Changing a nanobody against a DUF2007 domain-containing protein

The target is a DUF2007 domain-containing protein from a Deltaproteobacteria bacterium: MSWRACYSAPTPPEAHVVKGFLEGRGVPCLLRAEGSSVYPSTAFGSRVHVLVPEDWLPVARKMVERRRRAKPARVVPLRPRRRLG

The starting nanobody, numbered sequentially like the target: EVQLVESGGGLVQAGGSLRLFCAASGFTFSSYAMAWLRQAPGKRREWVALISSSGNTIYAKSVKDRFTISRDNAKNTVSLQMNSLKPEDTAIYFCAKYDLDEDSLYISWGQGTQVTVSS

All structures and outcomes here are computed, so experiments might show something different.

What does Y98A+E102Y do to the starting design, our first template?

Prediction: The modelled interface deteriorates sharply, with no reliable pose. In the binder's CDR3 loop, Y98 hydrogen-bonds to the backbone of target G26 and rests against target W56, while E102 only grazes the target. Losing the tyrosine is the likelier cause, though the changes are not separated.

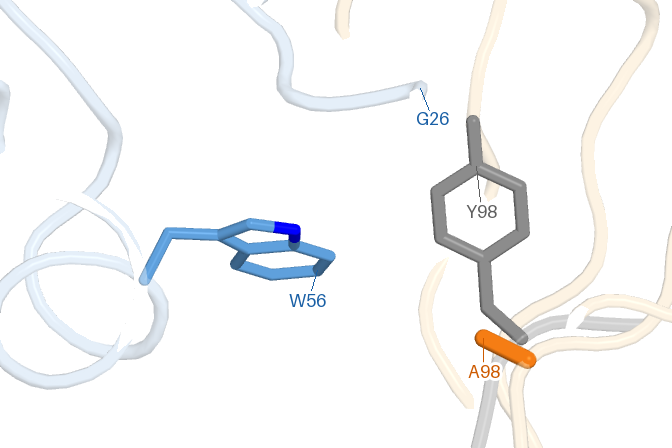
Y98A on the template's pose near target G26 and W56, with the old side chain gray, the new orange and target residues blue. Throughout, dashed lines are the polar contacts of just the one model drawn; a bond that most other predictions lack is treated as absent in the text.

How does L50R+I107V fare?

Prediction: Predicted affinity is much lower, and the binder cannot be placed confidently. In the template, L50 in CDR2 meets target W56, and I107 in CDR3 meets target G26. Arginine may put a charge where nonpolar packing is needed.

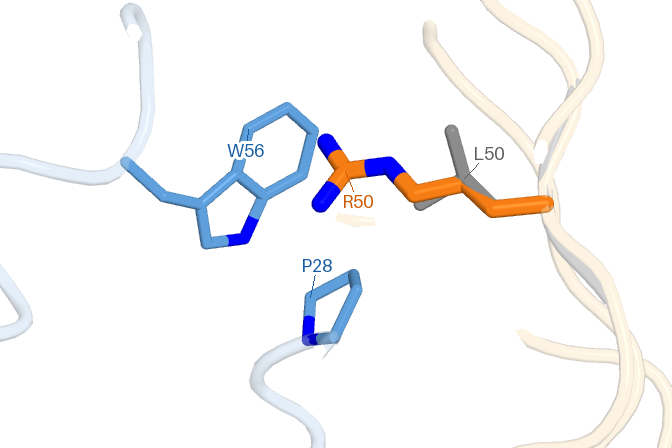
L50R on the template's pose near target P28 and W56.

What about Y98S+E102M?

Prediction: This pair is predicted to be very damaging, leaving no dependable pose. Serine keeps a hydroxyl but is probably too short to reach target G26, and it has no ring to offer target W56.

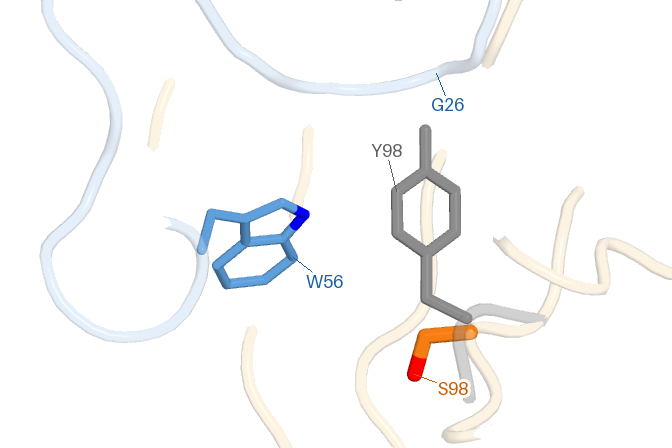
Y98S on the template's pose near target G26 and W56.

What follows from D103W+I107A?

Prediction: The modelled interface deteriorates greatly, and its geometry becomes uncertain. Tryptophan cannot reproduce the salt bridge from CDR3's D103 to target K62, and alanine offers target G26 less surface. Either loss could matter.

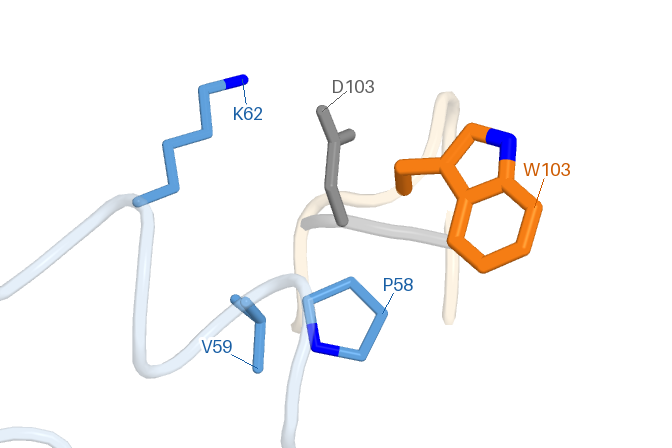
D103W on the template's pose near target P58, V59 and K62.

What happens with L50F+L100R?

Prediction: Predicted affinity is far lower, with no convincing pose. Both binder leucines touch target W56, and L100 in CDR3 also meets target D55 and V59. Arginine might pair with that aspartate, but extra bulk or charge around the tryptophan may outweigh any benefit.

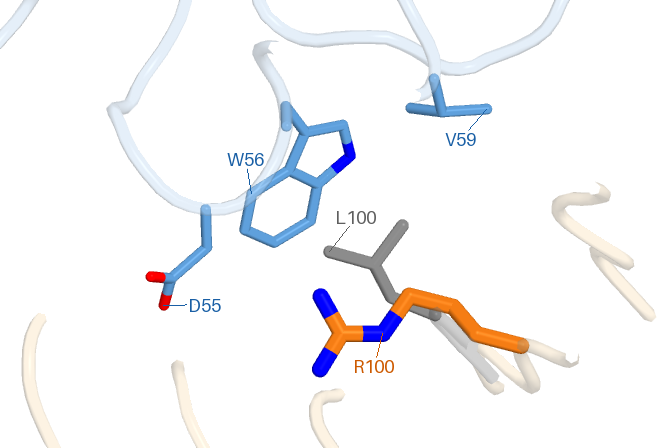
L100R on the template's pose near target D55, W56 and V59.

How does I58L+L100F compare?

Prediction: The pair is predicted to be tolerated, with no real gain, so the template stays. Binder position 58, in CDR2, keeps target M1 and W3 and trades P28 for P53. Binder F100 keeps target D55 and W56 but loses V59. Gains and losses, here and elsewhere, seem to cancel.

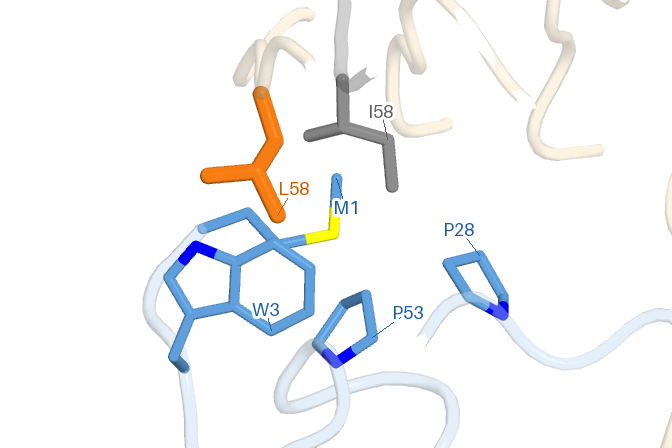
I58L near target M1, W3, P28 and P53.

What does I58M+D103E do?

Prediction: Predicted affinity is higher, and this becomes the template. Binder M58 keeps target M1 and W3, gives up P28 and adds S2 and P53, perhaps because flexible methionine molds to this patch. Binder E103 retains the salt bridge to target K62 but leaves target P58. Elsewhere, binder L50 gains target M1 and P53, and framework E46 no longer sits near the like charge of target E23. Neither change can be credited alone.

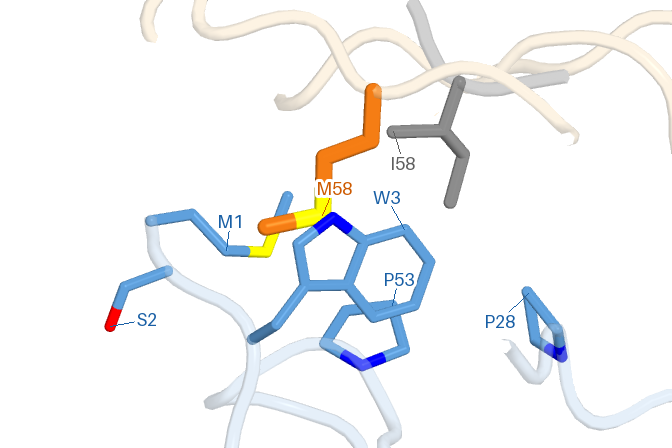
I58M near target M1, S2, W3, P28 and P53.

What about S31N+A33P, in CDR1?

Prediction: The modelled interface improves, and both changes join the template. Binder A33 only brushes target W56, whereas P33 settles against it, as proline rings often do with aromatics. Binder L105 also gains target M63. Position 31 makes no lasting contact either way, so proline is the more plausible, though unproven, contributor.

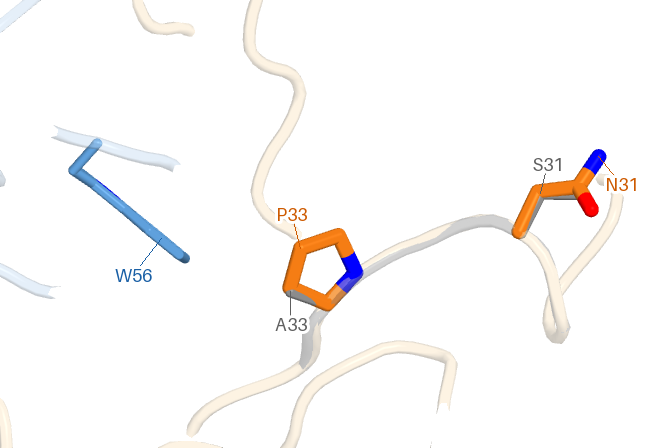
S31N+A33P with target W56, the old binder overlaid on the new pose.

How does M58L+I107V fare?

Prediction: Predicted affinity is lower. Leucine loses target S2, and valine only skims target G26 and R82. Both side chains are shorter, which may loosen the fit.

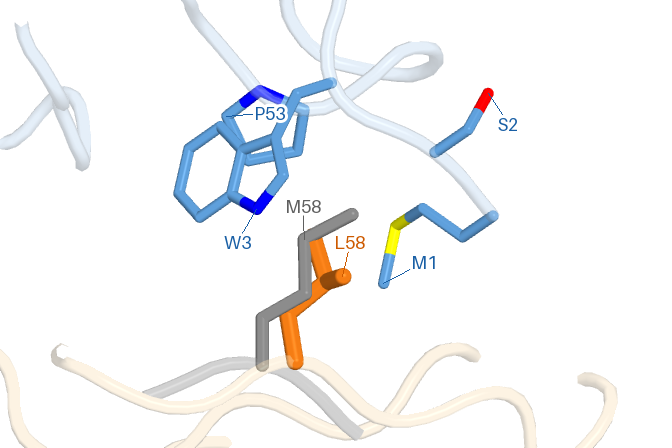
M58L near target M1, S2, W3 and P53.

What happens with M58L+Y106I?

Prediction: The modelled interface deteriorates severely. Leucine again loses target S2, the pose shifts, and binder E103 stops packing against target K62. Position 106 in CDR3 has no stable contact before or after, so direct contacts do not fully explain the drop.

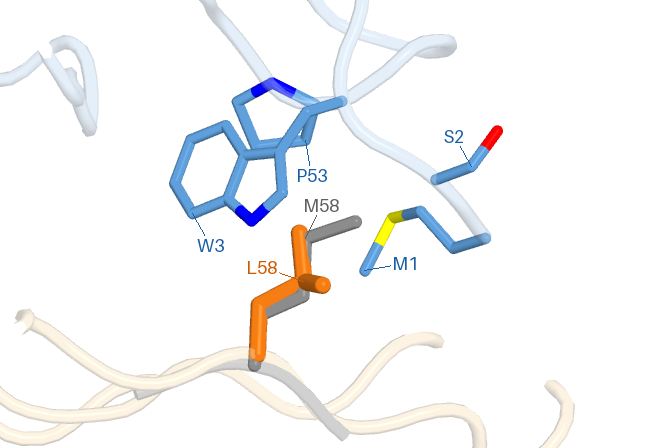
M58L beside target M1, S2, W3 and P53.

What follows from L50Y+Y98F?

Prediction: These changes are predicted to be highly damaging, and no trustworthy pose emerges. Phenylalanine lacks the hydroxyl that presumably bonds to target G26, while tyrosine may crowd the space binder L50 fills among target M1, P53 and W56.

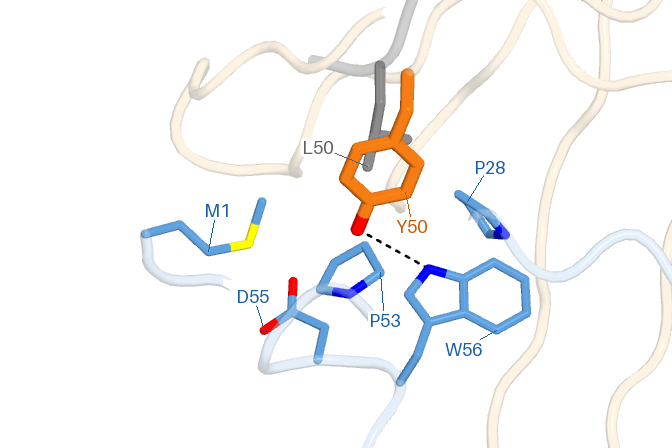
L50Y near target M1, P28, P53, D55 and W56.

How does Y98I+E103Y compare?

Prediction: Predicted affinity is much lower. Binder I98 still touches target W56 and binder Y103 still touches target K62, but the hydrogen bond to target G26 and the template's salt bridges to target K62 and R66 vanish. Packing alone seems a poor substitute.

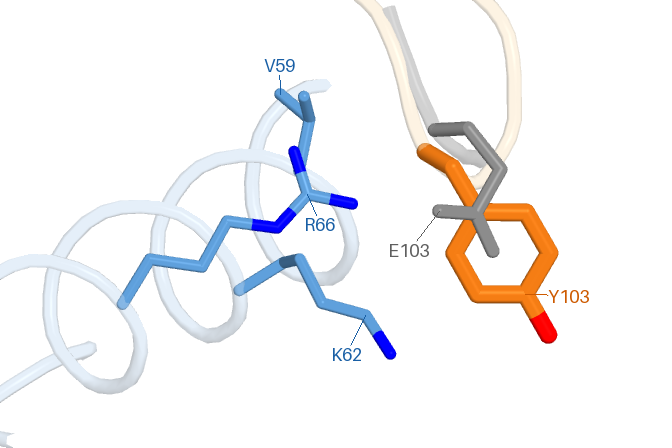
E103Y near target V59, K62 and R66.

What does M58A+Y98I do?

Prediction: The modelled interface deteriorates steeply, leaving the placement unresolved. Alanine probably cannot span target M1, S2, W3 and P53, and isoleucine's side chain cannot hydrogen-bond to target G26.

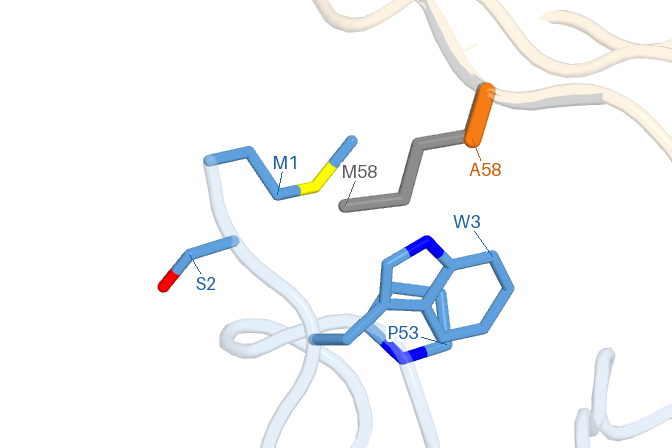
M58A on the template's pose near target M1, S2, W3 and P53.

What about Y106W+S108E?

Prediction: Predicted affinity is lower. These CDR3 positions previously lack steady contacts; now both touch target R82, the glutamate through a salt bridge. Meanwhile binder L100 loses target D55. Reaching the target's arginine-rich tail may come at the expense of the main site.

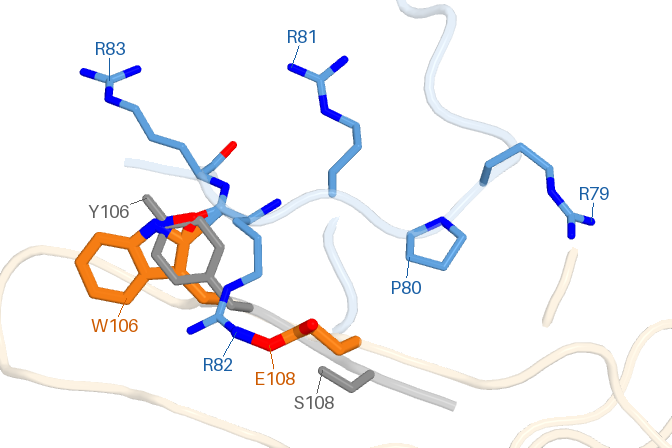
Y106W+S108E near target R79 through R83.

How does Y98I+I107D fare?

Prediction: The pair is predicted to be strongly damaging, with no reliable pose. Besides removing the tyrosine's hydrogen bond, it puts a charge where binder I107 lies against target G26, which offers no countercharge.

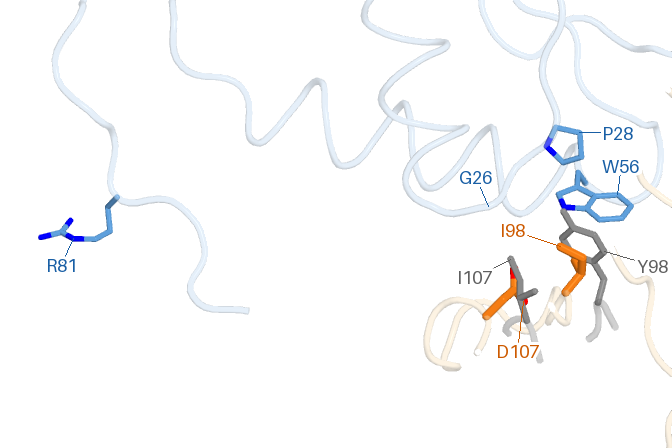
Y98I+I107D near target G26, P28, W56 and R81.

What happens with L105H+Y106I?

Prediction: The pair is predicted to be advantageous and enters the template. Binder L105 had covered target G26, V27, V59 and M63. In a shifted pose, H105 makes no steady contact, and binder I106 takes up target R25, V27 and M63. Binder E103 gains target V59 and M63 but loses its salt bridge to target K62, while packing against target G26 passes from binder I107 to Y98. Y106I fared badly alongside M58L, so its value seems to depend on context, perhaps on leucine vacating this patch.

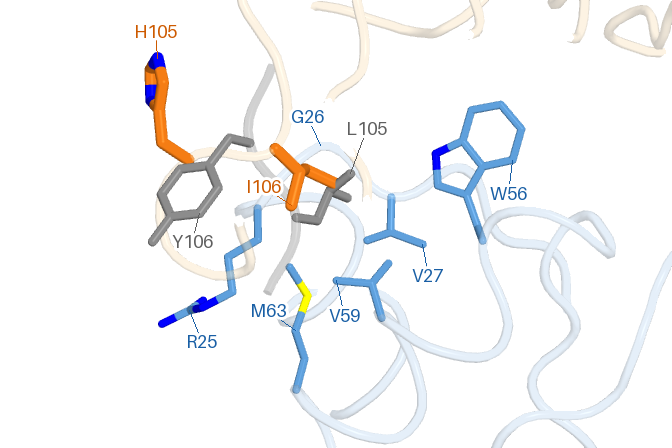
L105H+Y106I near target R25, V27, V59 and M63, the old binder overlaid on the new pose.

What does Y98I+I106K do?

Prediction: Predicted affinity is far lower, and the pose is uncertain. Isoleucine removes the hydrogen bond to target G26 and the ring against target P28 and W56. Lysine probably suits neither the target's nonpolar V27 and M63 nor its positive R25.

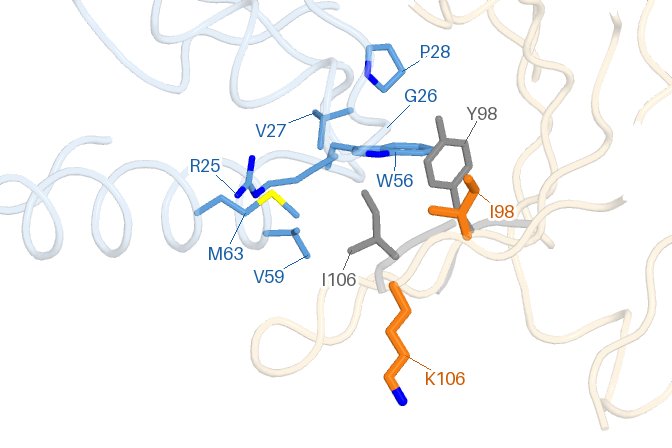
Y98I+I106K near target R25, G26, V27, P28, W56 and M63.

The best design carries I58M+D103E, S31N+A33P and L105H+Y106I: EVQLVESGGGLVQAGGSLRLFCAASGFTFSNYPMAWLRQAPGKRREWVALISSSGNTMYAKSVKDRFTISRDNAKNTVSLQMNSLKPEDTAIYFCAKYDLDEESHIISWGQGTQVTVSS

Its predicted affinity is much higher than the starting design's, and its interface is modelled with moderate confidence.

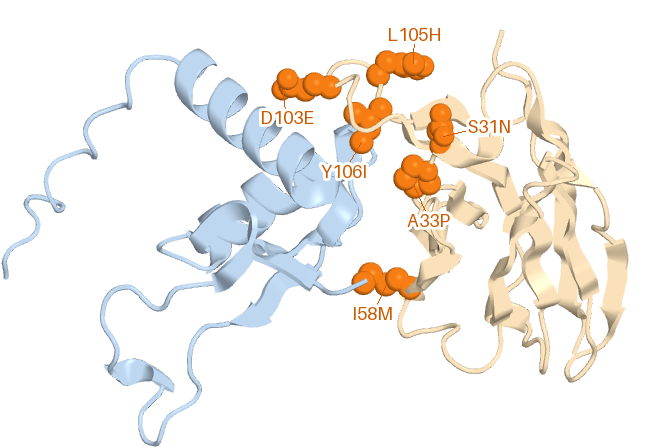
The final complex, target pale blue and binder pale orange, with side chains that differ from the start as orange spheres.

What does this target want from a binder?

The predictions favor nonpolar packing around target W56, supplied by binder P33, L50, Y98 and L100, with phenylalanine tolerated at 100 in one pairing. Tyrosine at 98 also bonds to the backbone of target G26, and every round that replaces it fares far worse. They also favor methionine at 58 against the target's N-terminus and P53, framework W47 against target W3 and P28, and an acidic residue at 103 near target K62 and R66. A hydrophobic side chain suits target V27 and M63, best supplied here by binder I106 alongside H105.

The predictions argue against arginine or aromatics at binder position 50, shorter side chains at 58, arginine at 100, aromatics at 103, lysine at 106 and reaching for the target's tail. Because every round pairs two changes, these single-position preferences remain inferences.